# Shaping a minibinder against a Bacillota peptidase

A tryptophan near the N-terminus was the landmark of this site on a Bacillota peptidase, its broad ring meeting both helices of a 75-residue minibinder.

The target, possibly a single domain of the enzyme: MKPLSSWIRVAEKKRRFSDKFGYNPTAPREIIFGPQEQSDYYENLLDKSLSENFDYLEIEYGWNADQIRERIEKEKYIFYDC

The starting binder: QSSLSLSLSSKIELMEPMILMLESMMEDFVRNAREMYREVKESGSDEALEELINYITRFIKLMIELLKEMKKALQ

Structure prediction before any mutation:
């Protein structure tokens, strides 16, 4: 398991990313439980995106802020309607 | 000499980033679990279901270990 400080650091970078680019950059399960190299690569893309003010996660993982945001809002209300 | 215990205000200061970390990780967990559940429904696969259950189990184990580390840091 990675150190507690490492999990906190990544969460803070994700929050900064979300403030800057308008969506939560969901960490896939392969990053959470996969090899350290994948976790380091994900964090490096966060750092690069924050430093250069450009969304490298959208390019690398195909995430779209508008699609992710719309999906989250729709799924919340679907469960409440049950 | 050195402080062996933390004040309540110091513990609160340490807890805030830990709570934000937990919130971020729970959000990731719910989104990934919902995505895996869609794959189970679409495939009808026992293997996809087993992968989802394994993911949930591993995440719960990770949370338990992080909670142990949080307790340790707040001593």
């Amino acid at each position: 398991m990675k150190p507690l400080s490492s999990w906190i650091r990544v969460a803070e970078k994700k929050r900064r990313f979300s403030d800057k680019f308008g969506y939560n950059p969901t960490a896939p399960r392969e990053i959470i439980f996969g090899p350290q190299e994948q976790s380091d690569y994900y964090e490096n893309l966060l750092d690069k995106s924050l430093s250069e003010n450009f969304d490298y996660l959208e390019i690398e993982y195909g995430w779209n802020a508008d699609q992710i945001r719309e999906r989250i809002e729709k799924e919340k209300y679907i469960f409440y309607d049950c | 000499q050195s402080s062996l215990s933390l004040s309540l205000s110091s513990k609160i200061e340490l807890m805030e980033p830990m709570i934000l970390m937990l919130e971020s990780m729970m959000e990731d967990f719910v989104r990934n679990a919902r995505e895996m559940y869609r794959e189970v429904k679409e495939s009808g696969s026992d293997e996809a279901l087993e992968e989802l259950i394994n993911y949930i189990t591993r995440f719960i184990k990770l949370m338990i270990e992080l909670l142990k580390e949080m307790k340790k840091a707040l001593q």

That tryptophan, W7, shared a nonpolar patch with target M1, L4, I8 and A11. The site continued past K14 and a loop spanning N24 to P28, toward R29 and F33. All structures here were computed, so every effect on binding is a prediction rather than a measurement.

Each design made one or more swaps in the incumbent, the best binder so far, and was compared with it.

## 1. P17V + M25L

Binder P17 grazed target I8 and E12, while M25 rested against target W7. Predicted affinity stayed about level, and the starting binder remained the incumbent. Valine settled against I8 and leucine kept the W7 contact, apparently an even trade of nonpolar side chains.

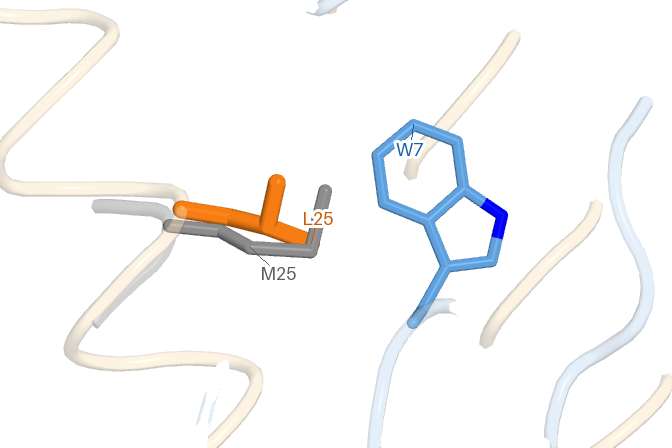
M25L beside target W7, with the old side chain gray, the new one orange and the target blue. Dashes in these pictures mark polar contacts in a single prediction; the text counts only contacts that most of the models share.

## 2. R31A + E35K

Binder R31 hydrogen-bonded to target T26, and E35 had no steady partner. The modelled interface improved, and both swaps were carried forward. Alanine gave up the hydrogen bond, but K35 lay against target W63 and formed a salt bridge with D66. Lysine's long stem and positive tip plausibly suited those neighbors, though neither swap was tested alone.

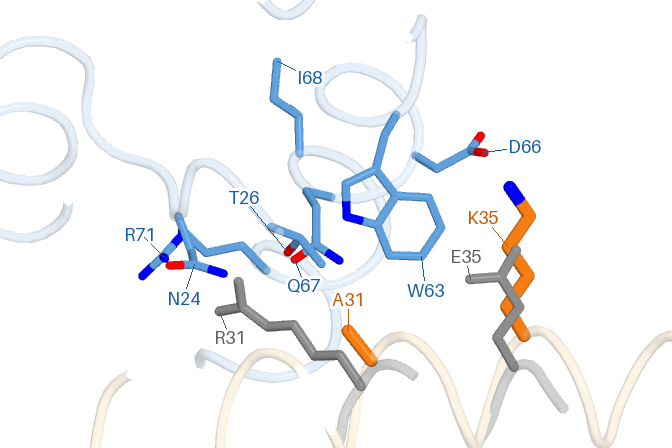
R31A + E35K among target residues including T26, W63 and D66.

## 3. P17A + R58E

Binder P17 skimmed target I8 and E12, and R58 leaned on target F33. The calculation had no real preference, so the incumbent stayed. Alanine only brushed I8, while glutamate still met F33, suggesting that this contact needed no positive charge.

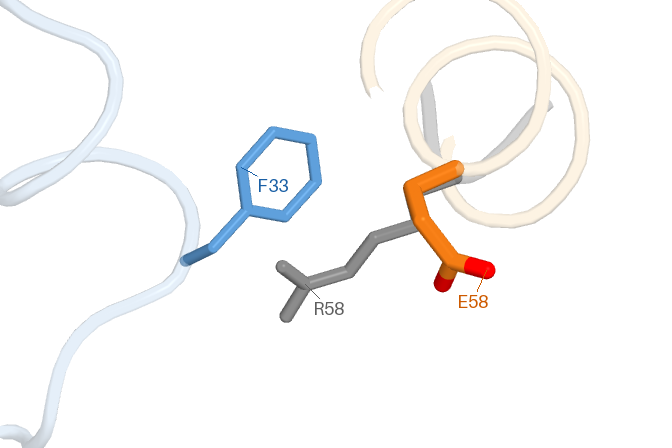
R58E beside target F33.

## 4. L20N + R58Q

Binder L20 lay along target E12 and R15, with R58 against target F33. There was neither a predicted gain nor a loss. Asparagine hydrogen-bonded to R15 and glutamine preserved the F33 contact. The new bond may only have compensated for leucine's lost packing.

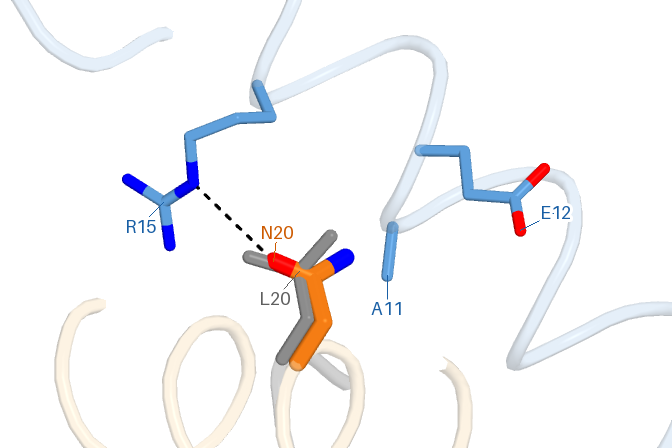
L20N with target A11, E12 and R15.

## 5. D28E + A31L

Binder D28 formed a salt bridge with target K14 and hydrogen bonds to N24 and the A27 backbone; binder A31 grazed target T26 and W63. Predicted affinity hardly moved. Glutamate kept only the salt bridge, and leucine found no steady partner. New packing of binder F59 and L62 against target I32 may have offset the losses.

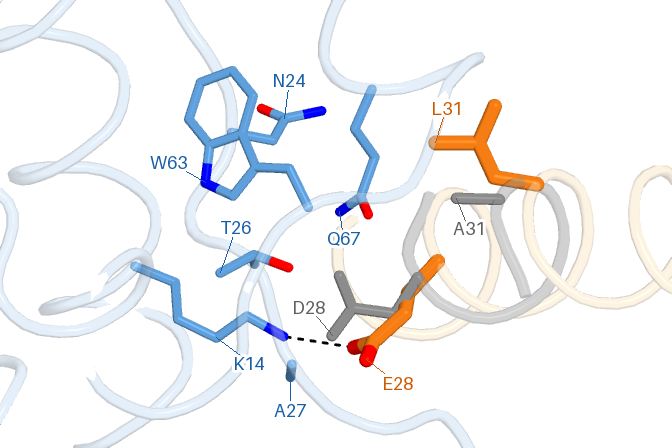
D28E + A31L near target K14, N24, T26, A27 and W63.

## 6. A31L + A73F

Both binder alanines made only glancing contact, A31 with target T26 and W63, and A73 with target L4. This design was disfavored by the calculation and dropped. Leucine reached T26, phenylalanine had no steady partner, and binder D28 lost its hydrogen bond to target N24. Added bulk may have disturbed the fit, but neither swap could be singled out.

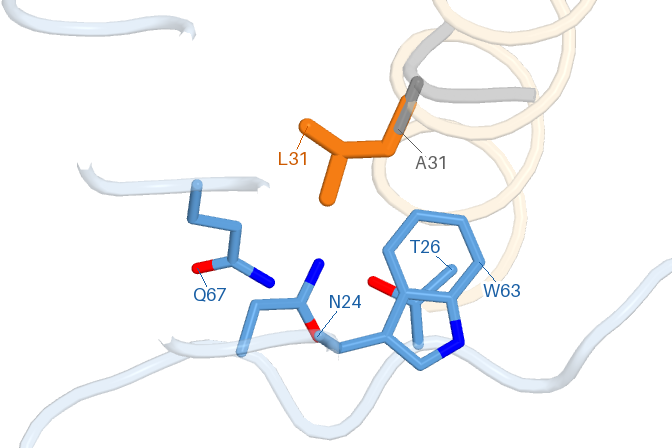
A31L with target N24, T26, W63 and Q67.

## 7. R38Y + E69D

Binder R38 made a salt bridge with target E70, and binder E69 touched target L4. The modelled interface was about as good as before. Tyrosine made no lasting contact, while aspartate still reached L4, so that salt bridge seemed dispensable.

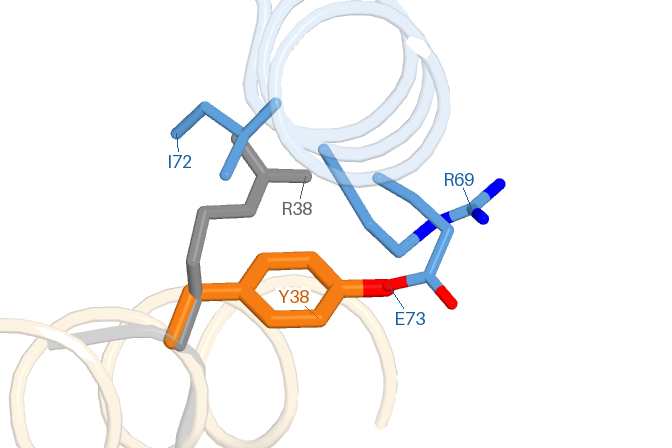
R38Y near target R69, I72 and E73, with the old binder laid onto the new pose.

## 8. R38K + Y55Q

Binder R38 paired with target E70, while Y55 sat against target R29 and F33. The calculation returned a near tie. Lysine lost the salt bridge and glutamine kept only R29. Binder N32, however, gained packing and a backbone hydrogen bond with R29, perhaps making up the difference.

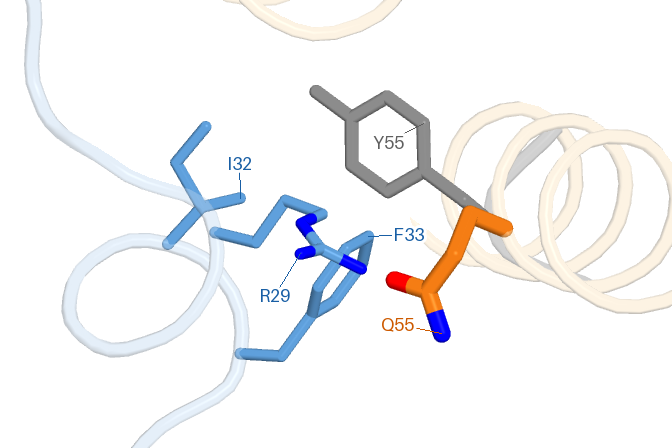
Y55Q with target R29, I32 and F33.

## 9. E51D + E65D

Binder E51 formed a salt bridge with target R29, and E65 rested on target M1. Shortening both left predicted affinity essentially unchanged. D65 still met M1, but D51 no longer held R29, suggesting another charge pair of modest value.

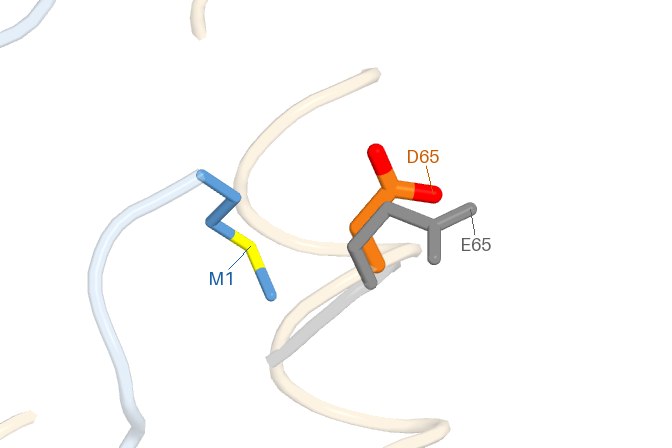
E65D beside target M1.

## 10. M18I + S24M

Binder M18 brushed target L4 and I8; S24 touched target A11 and hydrogen-bonded to K14. This design was expected to bind much like the incumbent. Isoleucine only skimmed I8, and the new methionine lay against A11 and K14, possibly replacing the hydrogen bond with packing of similar worth.

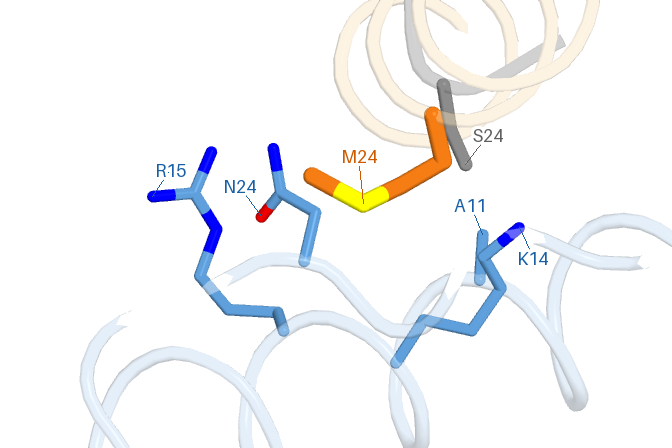
S24M with target A11, K14, R15 and N24.

## 11. P17R + M36L

Binder P17 scarcely reached target I8 and E12, and M36 leaned on target R29. Predicted affinity was higher, and this design became the incumbent. Arginine lay against I8 and formed a salt bridge with E12, while leucine retained R29. Binder M18 and L20 also gained packing on that first target helix. The charge pair, unavailable to valine or alanine, offered a likely explanation, although M36L may have contributed.

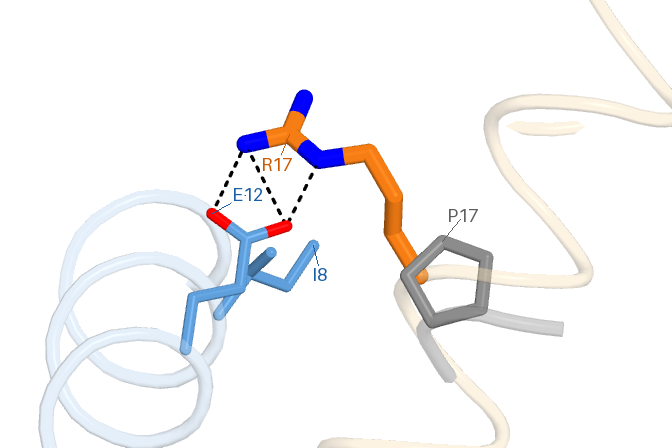
P17R with target I8 and E12.

## 12. L36D + R58M

Binder L36 contacted target R29, and R58 contacted target F33. No clear predicted gain or loss followed. Methionine kept F33, and aspartate formed a salt bridge with R29, while binder N32 lost its packing there. The bridge perhaps only repaid the lost packing and the cost of stripping water from the charges.

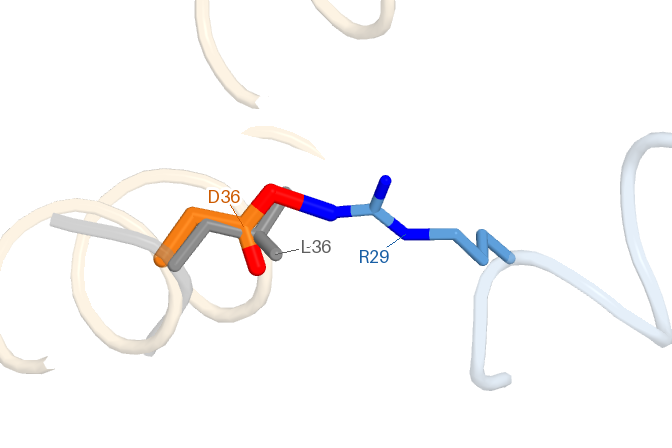
L36D beside target R29.

## 13. Y55F

Binder Y55 lay against target R29 and F33. Removing its hydroxyl brought a predicted gain, and the swap was kept. Phenylalanine held the same partners, while binder N32 gained a hydrogen bond to the R29 backbone and binder L62 lost contact with F33. A wholly nonpolar ring probably suited this spot better than polar-tipped tyrosine or glutamine.

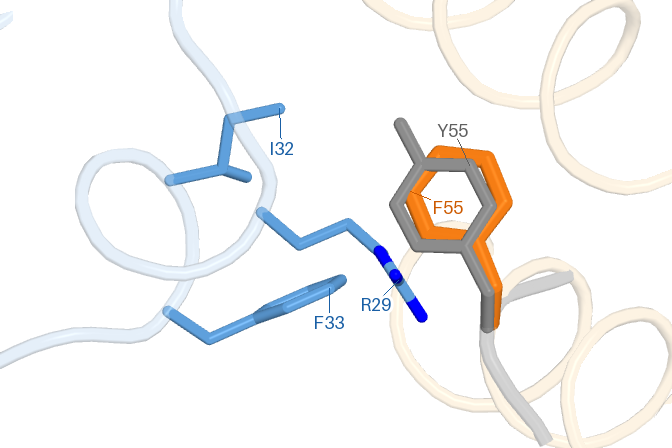
Y55F with target R29, I32 and F33.

## 14. M21L

Binder M21 nestled among target L4, W7, I8 and A11. The modelled interface held roughly steady, and the incumbent stayed. Leucine lost L4 but kept the rest, apparently covering enough of the nonpolar patch.

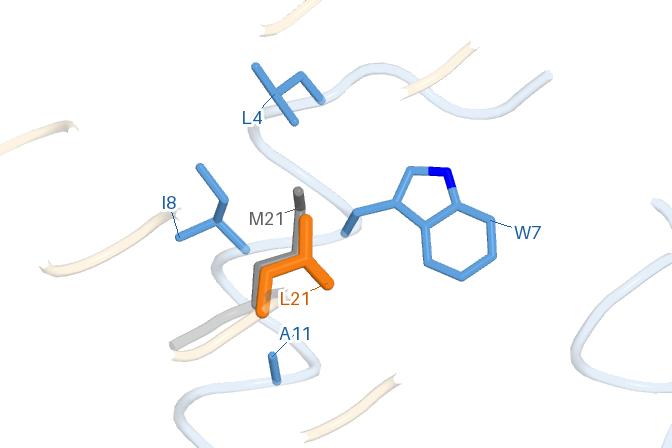
M21L among target L4, W7, I8 and A11.

## 15. E27D + N32R

Binder E27 grazed target N24. Binder N32 hydrogen-bonded to the backbone of target A27 and R29 and fitted against P28, R29 and W63. The result was expected to be a weaker binder. Aspartate hydrogen-bonded to N24, but arginine retained only P28, and binder K35 and L36 lost packing. Arginine was probably too long for asparagine's niche.

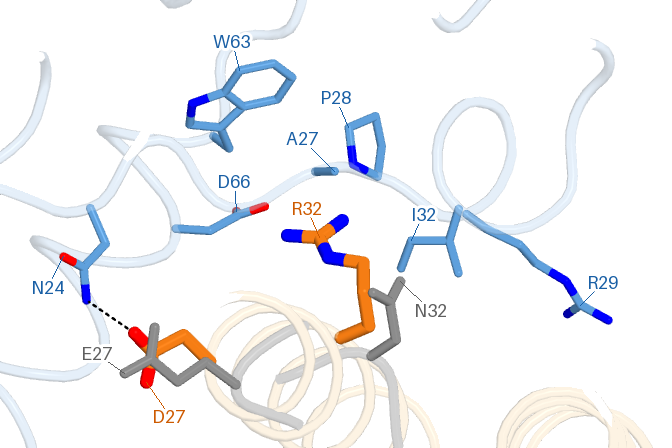
E27D + N32R near target N24, A27, P28, R29 and W63.

## 16. E27D + I60A

Binder E27 lightly touched target N24, and I60 had no steady target contact. Predicted affinity was about the same. The contacts were unchanged too, and this tolerance of E27D pointed to N32R as the likelier cause of the previous loss.

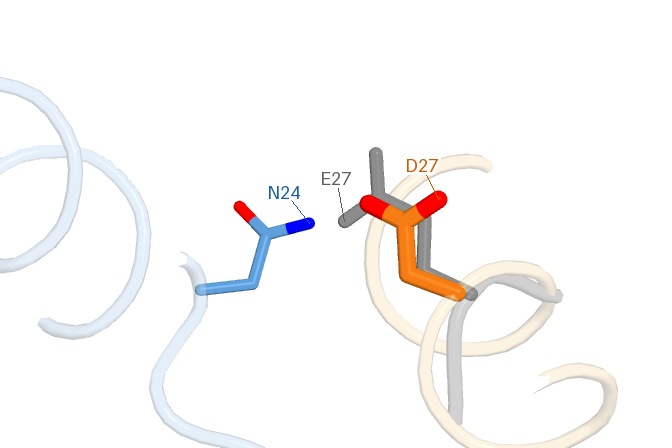
E27D beside target N24.

## 17. N32Y + E51K

Binder N32 held the target backbone at A27 and R29, while E51 paired with R29's charge. The modelled interface deteriorated sharply. Tyrosine touched R29 without the backbone bonds, lysine had no steady partner, and binder L36 lost R29. Both the missing bonds and a positive charge near arginine may have hurt; their shares could not be separated.

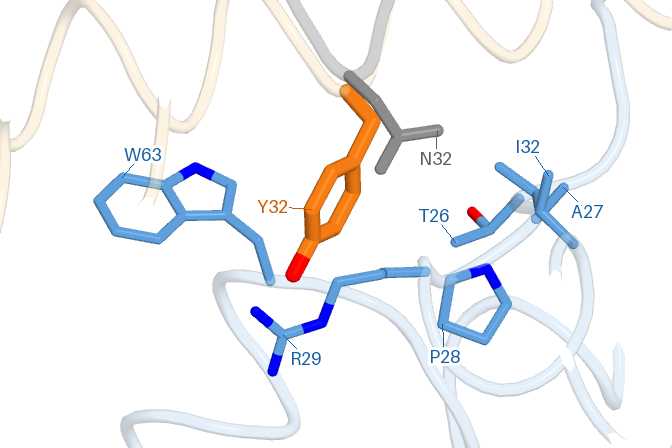
N32Y near target A27, P28, R29 and W63.

## 18. R58G

Binder R58 rested against target F33. Even with the side chain gone, the calculation showed little difference. Glycine made only faint contact with F33, which, like the earlier swaps here, suggested that this position contributed little.

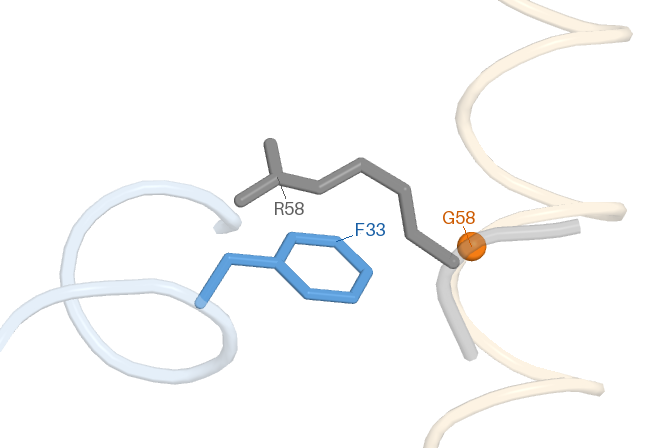
R58G beside target F33.

## What the target asked of a binder

The best was design 13, carrying P17R + R31A + E35K + M36L + Y55F, with a confidently modelled interface and a large predicted gain over the start.

Its sequence: QSSLSLSLSSKIELMERMILMLESMMEDFVANARKLYREVKESGSDEALEELINFITRFIKLMIELLKEMKKALQ

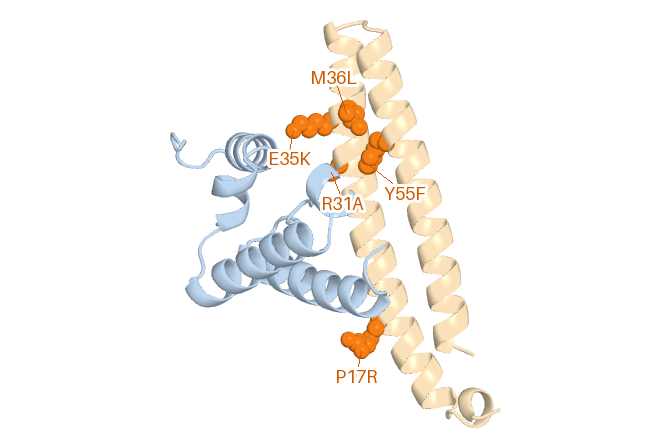
The final complex, with the target pale blue, the binder pale orange and side chains that differ from the start as orange spheres.

The predictions favored nonpolar cover for the patch around target W7, supplied by binder M21, M25, L62, L66 and M70, with leucine tolerated at 21 and 25. Against target R29 and F33 they favored phenylalanine at 55, the only gain traced to a single swap.

They also favored long, positive side chains at binder 17, facing target I8 and E12, and at 35, facing target W63. These arrived with L36 and A31, respectively, so the credit was shared. In the final model, binder R38 had replaced K35 as the partner of target D66.

At the target loop, the favored designs kept short polar side chains: binder D28 for target K14 and the A27 backbone, and especially N32 for the A27 and R29 backbone. Pairs that put arginine or tyrosine at 32 were disfavored, the latter alongside a charge reversal at 51, as was enlarging 31 and 73 together. Position 58 was permissive, and an added hydrogen bond or salt bridge did not reliably raise predicted affinity.